Scientist: A glutamate sits among the largely hydrophobic strands of this site, on a DUF2170 domain-containing protein from Gammaproteobacteria. The target sequence is: MSALQNLMDQVINLKDDNRNGLDFEYQLIKGDVDVAEVVIKEREELPIFLTIADEQILCICYLWGEDEIRQSTRLEMMQAMLEINIPMPLSSFAKIGDKYVVFGAMSLNSSAIDVALELSMLSENALDAIEAMSQYLL

The starting design, a 66-residue minibinder, is: SKKTLKIITVEIYNFTLEKAKEYLKLYKEAGGDGEKQEEYLRKTKRYKKDTIMFARIYNTGLLDDN

Predicted starting complex, target first:
């Protein structure tokens, strides 16, 4: 059983209080670098991709692409994202290729409880971002 | 690292593509079971959207804006 599978099994089996009241499910994507597709019940449209990299546990939620934003206000959106990175808890906005994301990075020593908190905050921040940035989206 | 992101993007792309195909097949085979048909169609649409997103990242040279 891989370290990723062991961690995710612990996360989904946490007691309600330790899962922030959310229900996590996951599917393992096996490959050269294993990835977990994490889905929060009732938020299936916002999957989170979690991997244990060499230096950190990384979780990423993809938000929208460059083709989904109003280009006339692109710079304003990017500046808002940078400014929100400080007050936004436990997650940060970033860009991967032509996609805007919200992501979290954690120590390799993080517990299942730490990971569950990170996932719950990442999901909440992703929902808030979609609402808060709607004026910049097509 | 950028190398790691490229690797997992390809893996996620392949996974979402296979899941979209799997749920489309299940949808076509569900017959008149409306609850199962709705679930399978919803999942087909979700994974199809994800496949498109990850294909674009992969095709644009991952982590390079073009």

How do they meet?

Colleague: That glutamate, target E37, forms a salt bridge with binder R46 and a hydrogen bond with binder Y47. The binder's first helix lies over target I29, V33 and V35, while its second covers target F49, Y62 and K99. All the structures and binding changes here are computed rather than measured, and reflect how a model rates each variant's predicted interface. Mutations go into the parent sequence, meaning the best binder so far.

Scientist: What does E11N do in the first helix?

Colleague: It ranks lower. Binder E11 rests against target G31 and hydrogen bonds to the backbone of D32 and V33 in the same loop. Asparagine is one carbon shorter and may not reach, but this variant cannot be placed reliably, so its contacts are unknown.

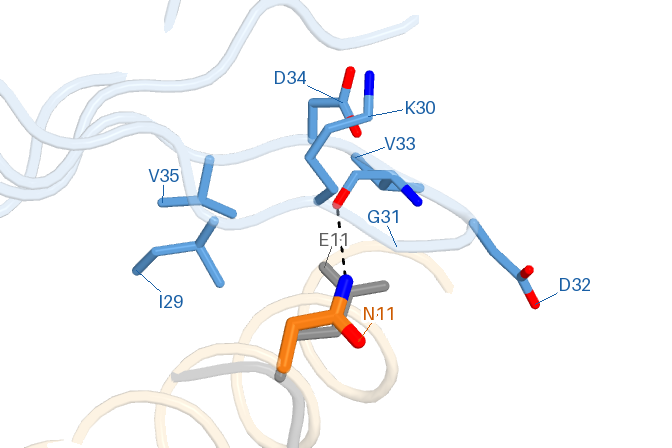
E11N, with the old side chain in gray, the new one in orange, and target residues including G31, D32 and V33 in blue. Dashes in these pictures mark polar contacts in a single prediction; the text follows the consensus of the predictions, so the two can differ.

Scientist: And K21E, further along that helix?

Colleague: Predicted affinity increases, and K21E joins the parent sequence. Neither side chain keeps a contact with the target. Elsewhere, binder T60 gains a hydrogen bond to the backbone of target D98, and binder R56 is no longer near the like charge of target K99. The contacts don't explain how the charge reversal brings this about.

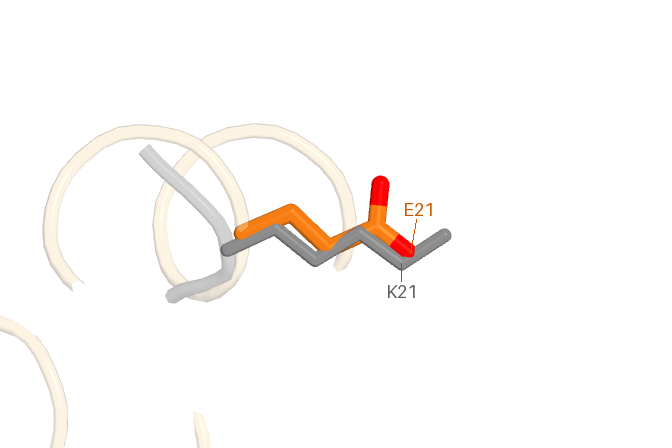
K21E, with no target residue close enough to be drawn.

Scientist: What about I7V together with I57M?

Colleague: The pair ranks lower. Binder position 7 still touches target V33, and position 57, on the second helix, still meets target Y62, I96 and K99, but binder T60 loses its new hydrogen bond. The smaller valine or the more flexible methionine might fit less snugly; their effects can't be separated.

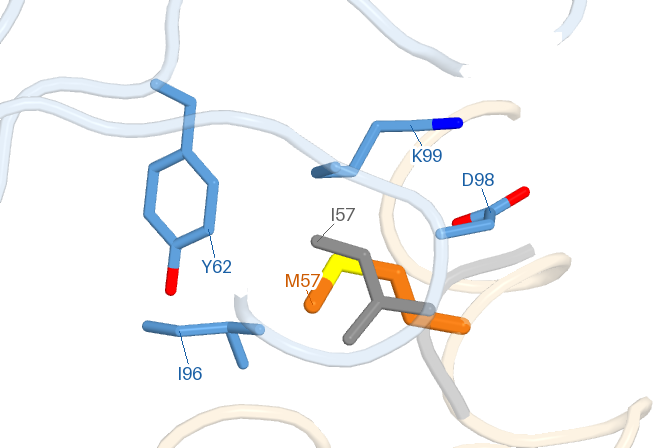
I57M beside target Y62, I96, D98 and K99.

Scientist: How does F54Y fare in the second helix?

Colleague: It ranks far lower. Either ring lies against target F49 and Y62, but binder I57 loses target I96, and binder T60 loses its bond to the target backbone. The added hydroxyl may be costly to bury among aromatic rings without a hydrogen-bond partner.

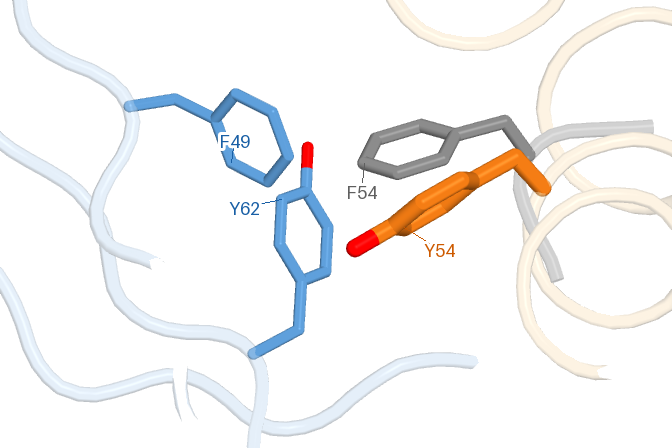
F54Y beside target F49 and Y62.

Scientist: And R46F, on the same helix?

Colleague: Predicted affinity decreases sharply. In the parent sequence, the arginine pairs with target E37 and hydrogen bonds to the backbone of target E44. Phenylalanine can do neither, which may be why the model finds no dependable arrangement for the complex.

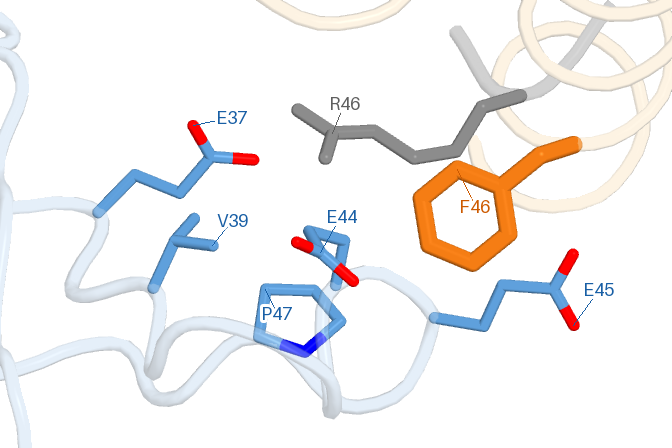
R46F near target E37, E44 and P47.

Scientist: What happens with E11Q?

Colleague: The ranking is about the same, so the parent sequence keeps E11. Glutamine preserves the contact with target G31 and the bonds to the backbone of D32 and V33. That suggests the loop needs a polar group at this reach, with or without a negative charge.

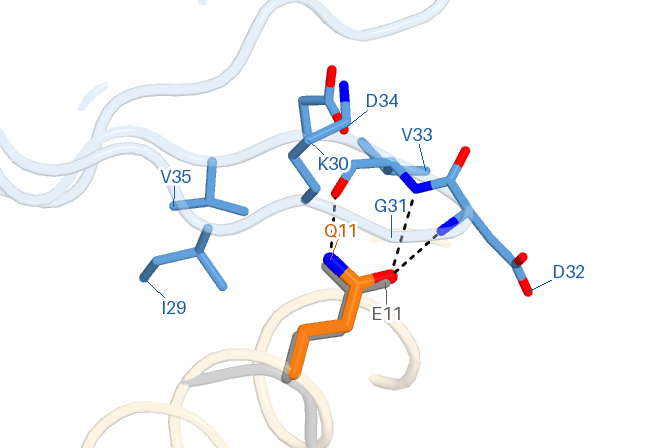
E11Q beside target G31, D32 and V33.

Scientist: How about F15H in the first helix?

Colleague: This variant ranks lower. Binder F15 lies across target Q27, I29 and E37. Histidine keeps the first two contacts and hydrogen bonds to E37, while binder Y47 loses its bond to target Q27. The new polar contact apparently doesn't make up for a smaller, less hydrophobic ring.

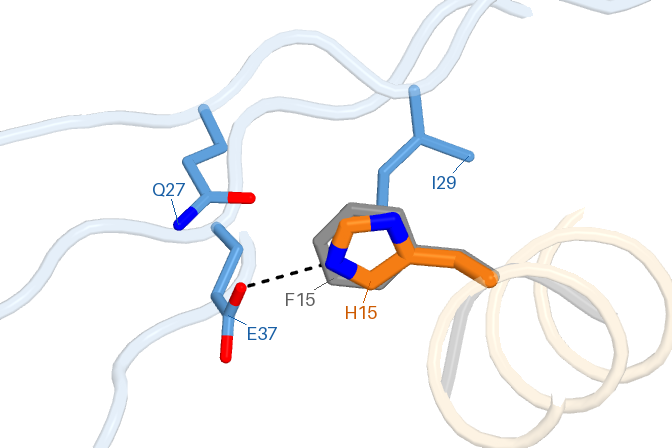
F15H beside target Q27, I29 and E37.

Scientist: What does E11A give?

Colleague: A large decrease in predicted affinity, with no trustworthy placement of the binder. A methyl group cannot hydrogen bond to the backbone of target D32 and V33, so the mutation probably removes an anchor for the first helix.

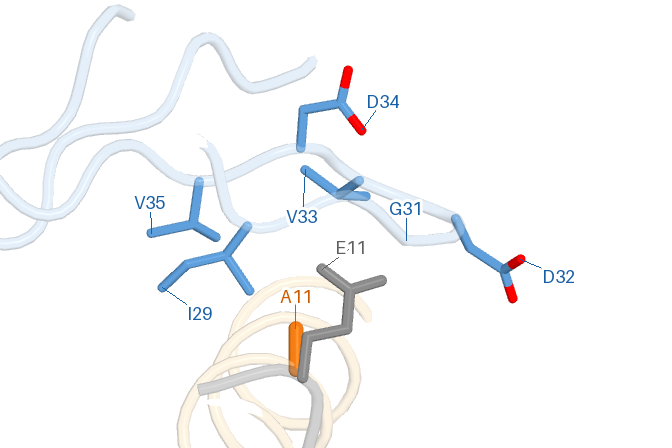
E11A near target G31, D32 and V33.

Scientist: And L62F, toward the end of the second helix?

Colleague: It ranks higher and is carried forward. Leucine only grazes target I96 and G97, whereas phenylalanine settles against both, and its broader surface plausibly accounts for the gain. Binder D50 also ceases to sit near the like charge of target E37, though binder T60 gives up its bond to the backbone of target D98.

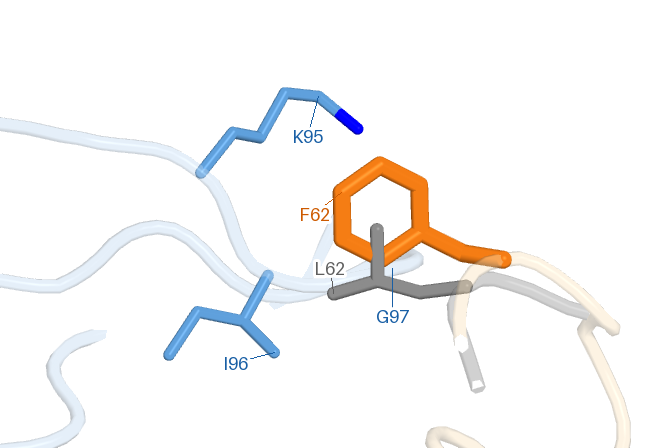
L62F beside target K95, I96 and G97.

Scientist: What about T4I, near the start of the first helix?

Colleague: Predicted affinity is essentially unchanged, and the parent sequence stays as it is. Threonine brushes target V33 and A53. Isoleucine makes firmer contact with A53, but that small hydrophobic patch seems to add little by itself.

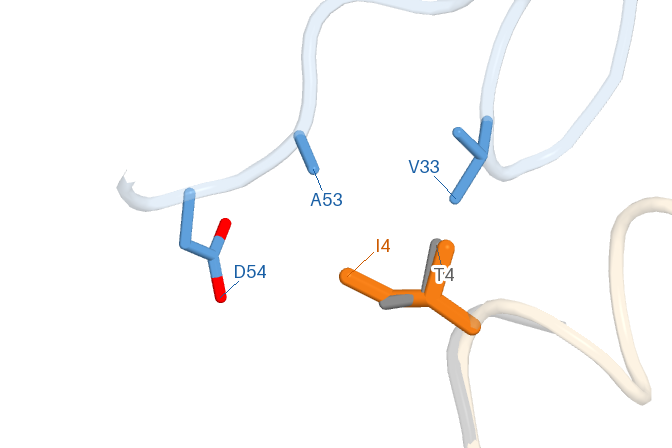
T4I near target V33, A53 and D54.

Scientist: How does D50T do in the second helix?

Colleague: It ranks much lower. Aspartate hardly reaches target P47, and threonine only skims target F49. Binder R46 gains packing against target E44, while binder T60 loses contact with target G97. These small shifts don't explain so large a drop.

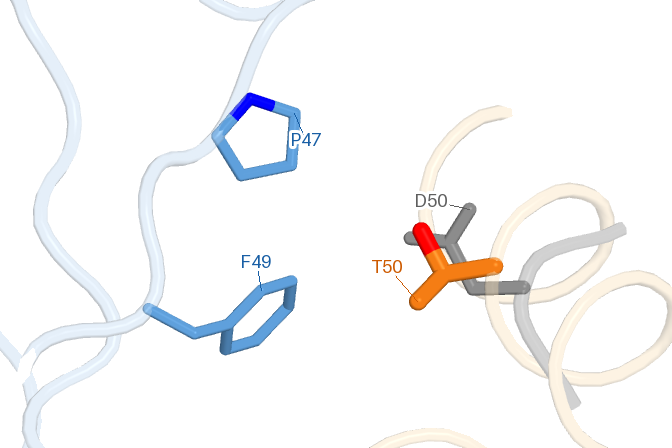
D50T near target P47 and F49.

Scientist: What comes of F15W?

Colleague: It ranks about level with the parent sequence, which retains F15. Tryptophan covers the same target residues, Q27, I29 and E37, so there appears to be room for a bigger ring but no net reward. Binder E11 also ends up near the like charge of target D32.

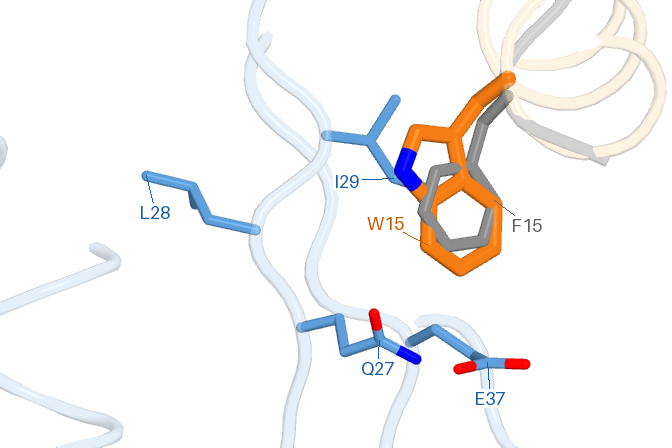
F15W beside target Q27, I29 and E37.

Scientist: And E11K?

Colleague: Predicted affinity decreases steeply, and the binder's position becomes uncertain. Lysine is longer than glutamate or glutamine and ends in a positive group that only donates hydrogen bonds. The backbone of target D32 and V33 may need an acceptor, which both of those residues supply.

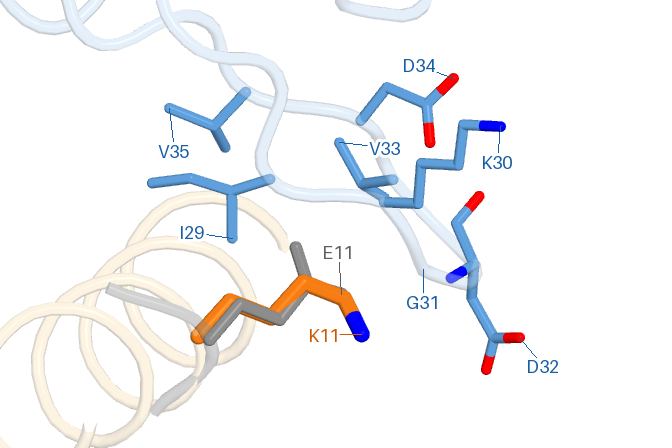
E11K near target G31, D32 and V33.

Scientist: What does F54Y do now that the parent sequence carries L62F?

Colleague: Again it ranks far lower. Tyrosine still meets target F49 and Y62, and this time binder T60 comes away from target G97. A penalty in both backgrounds points to the hydroxyl itself suiting this spot poorly.

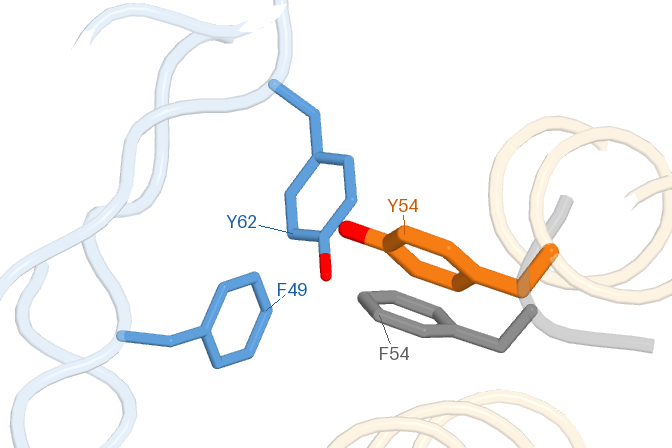
F54Y with target F49 and Y62.

Scientist: How about F15M?

Colleague: That variant ranks much lower, and its predicted complex is too uncertain to read. Methionine is hydrophobic but flexible and has no ring. With tryptophan tolerated and histidine less damaging, target Q27, I29 and E37 seem to prefer a broad, flat aromatic face.

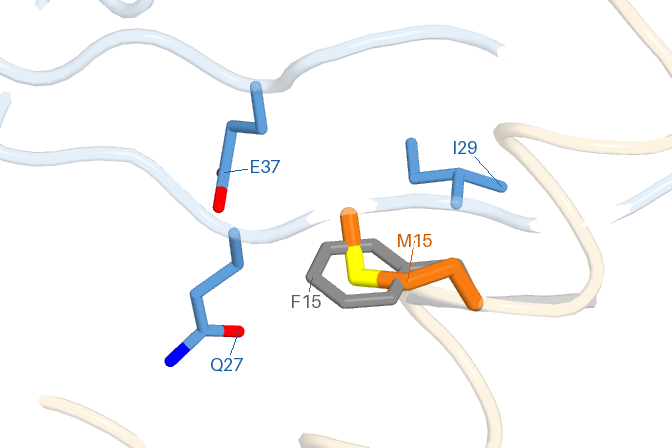
F15M near target Q27, I29 and E37.

Scientist: And F54L?

Colleague: Predicted affinity decreases greatly. Leucine keeps target Y62 but no longer reaches F49. Binder I57 also loses target Y62, and binder T60 loses target G97. Phenylalanine seems the size needed to span both target rings, and it may help seat the rest of the helix.

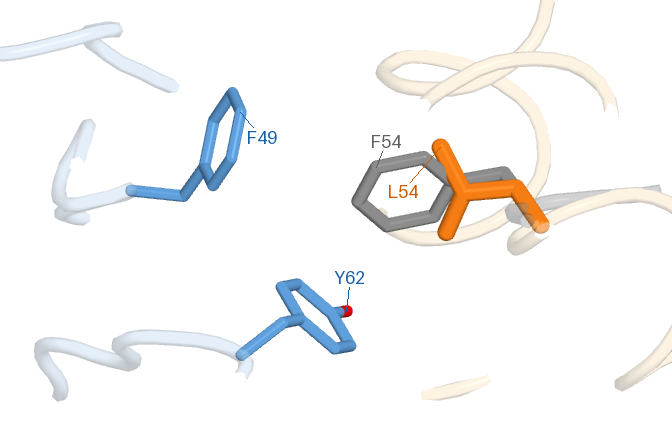
F54L near target F49 and Y62.

Scientist: What happens when T4I is combined with G61A?

Colleague: The variant ranks higher, and both mutations enter the parent sequence. Binder I4 again rests on target A53. On the second helix, alanine reaches target I96, where glycine has no lasting contact. Binder T60 now hydrogen bonds to both the backbone and side chain of target D98, though binder F62 loses target G97. Since T4I alone changes little, G61A probably drives the gain, by itself or in concert with it. Alanine also generally steadies a helix better than glycine.

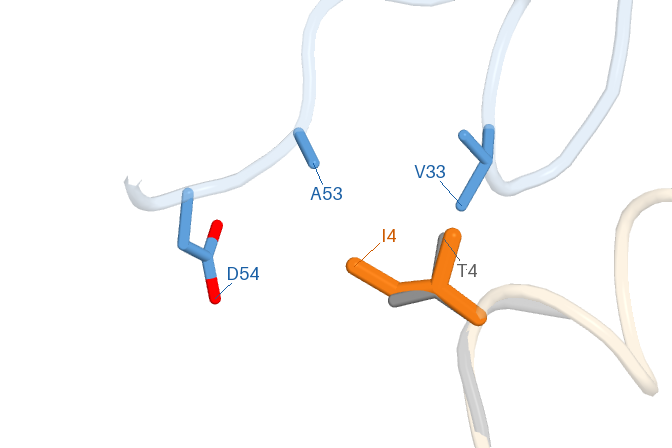
T4I with target V33, A53 and D54.

Scientist: And I7L with R46M?

Colleague: Together they decrease predicted affinity. Leucine keeps the contact with target V33, but methionine replaces neither of arginine's links to target E37 and E44. Binder Y47 loses its hydrogen bonds to target Q27 and E37, and binder E11 loses its bond to target V33 and nears the like charge of D32. New packing by binder I4 and I8, on target V33 and T51 respectively, doesn't compensate. Given R46F, the missing arginine is the likelier cause, though neither mutation appears alone.

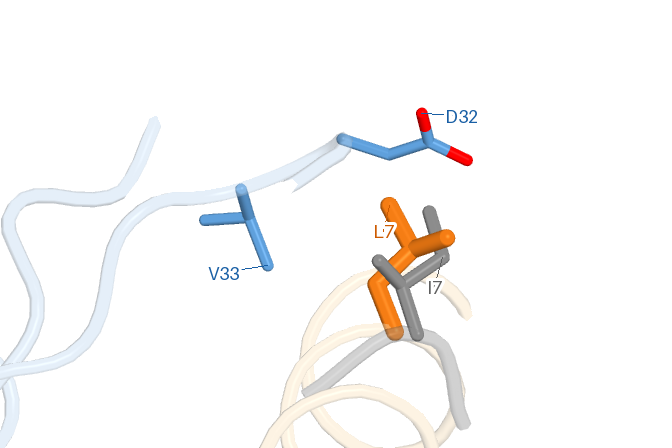
I7L beside target D32 and V33.

Scientist: Which design comes out best overall?

Colleague: The one carrying T4I, K21E, G61A and L62F, which ranks far higher than the start and has a confidently predicted interface. Its sequence is: SKKILKIITVEIYNFTLEKAEEYLKLYKEAGGDGEKQEEYLRKTKRYKKDTIMFARIYNTAFLDDN

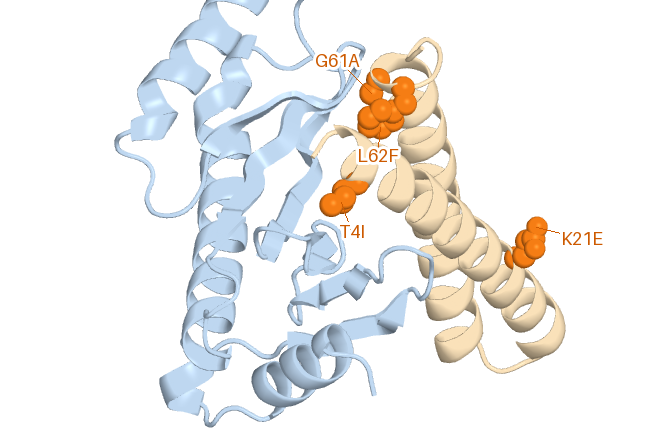
The whole final complex, with the target in pale blue, the binder in pale orange, and the side chains changed from the start as orange spheres.

Scientist: So what does this target want from a binder?

Colleague: On the binder's first helix, the predictions favor glutamate or glutamine at 11 for the backbone of target D32 and V33, and phenylalanine or tryptophan at 15 over target I29. On the second, they favor arginine at 46, which joins binder Y47 in engaging target E37, and phenylalanine at 54 across target F49 and Y62.

Predicted gains come at the edge of that core, with alanine at 61 and phenylalanine at 62 against target I96. Glutamate at binder position 21 and aspartate at 50 are also favored, for reasons the contacts leave open. The binder changes to avoid are a shorter side chain or lysine at 11, histidine or methionine at 15, a hydrophobic replacement at 46, threonine at 50, and either an added hydroxyl or a smaller side chain at 54.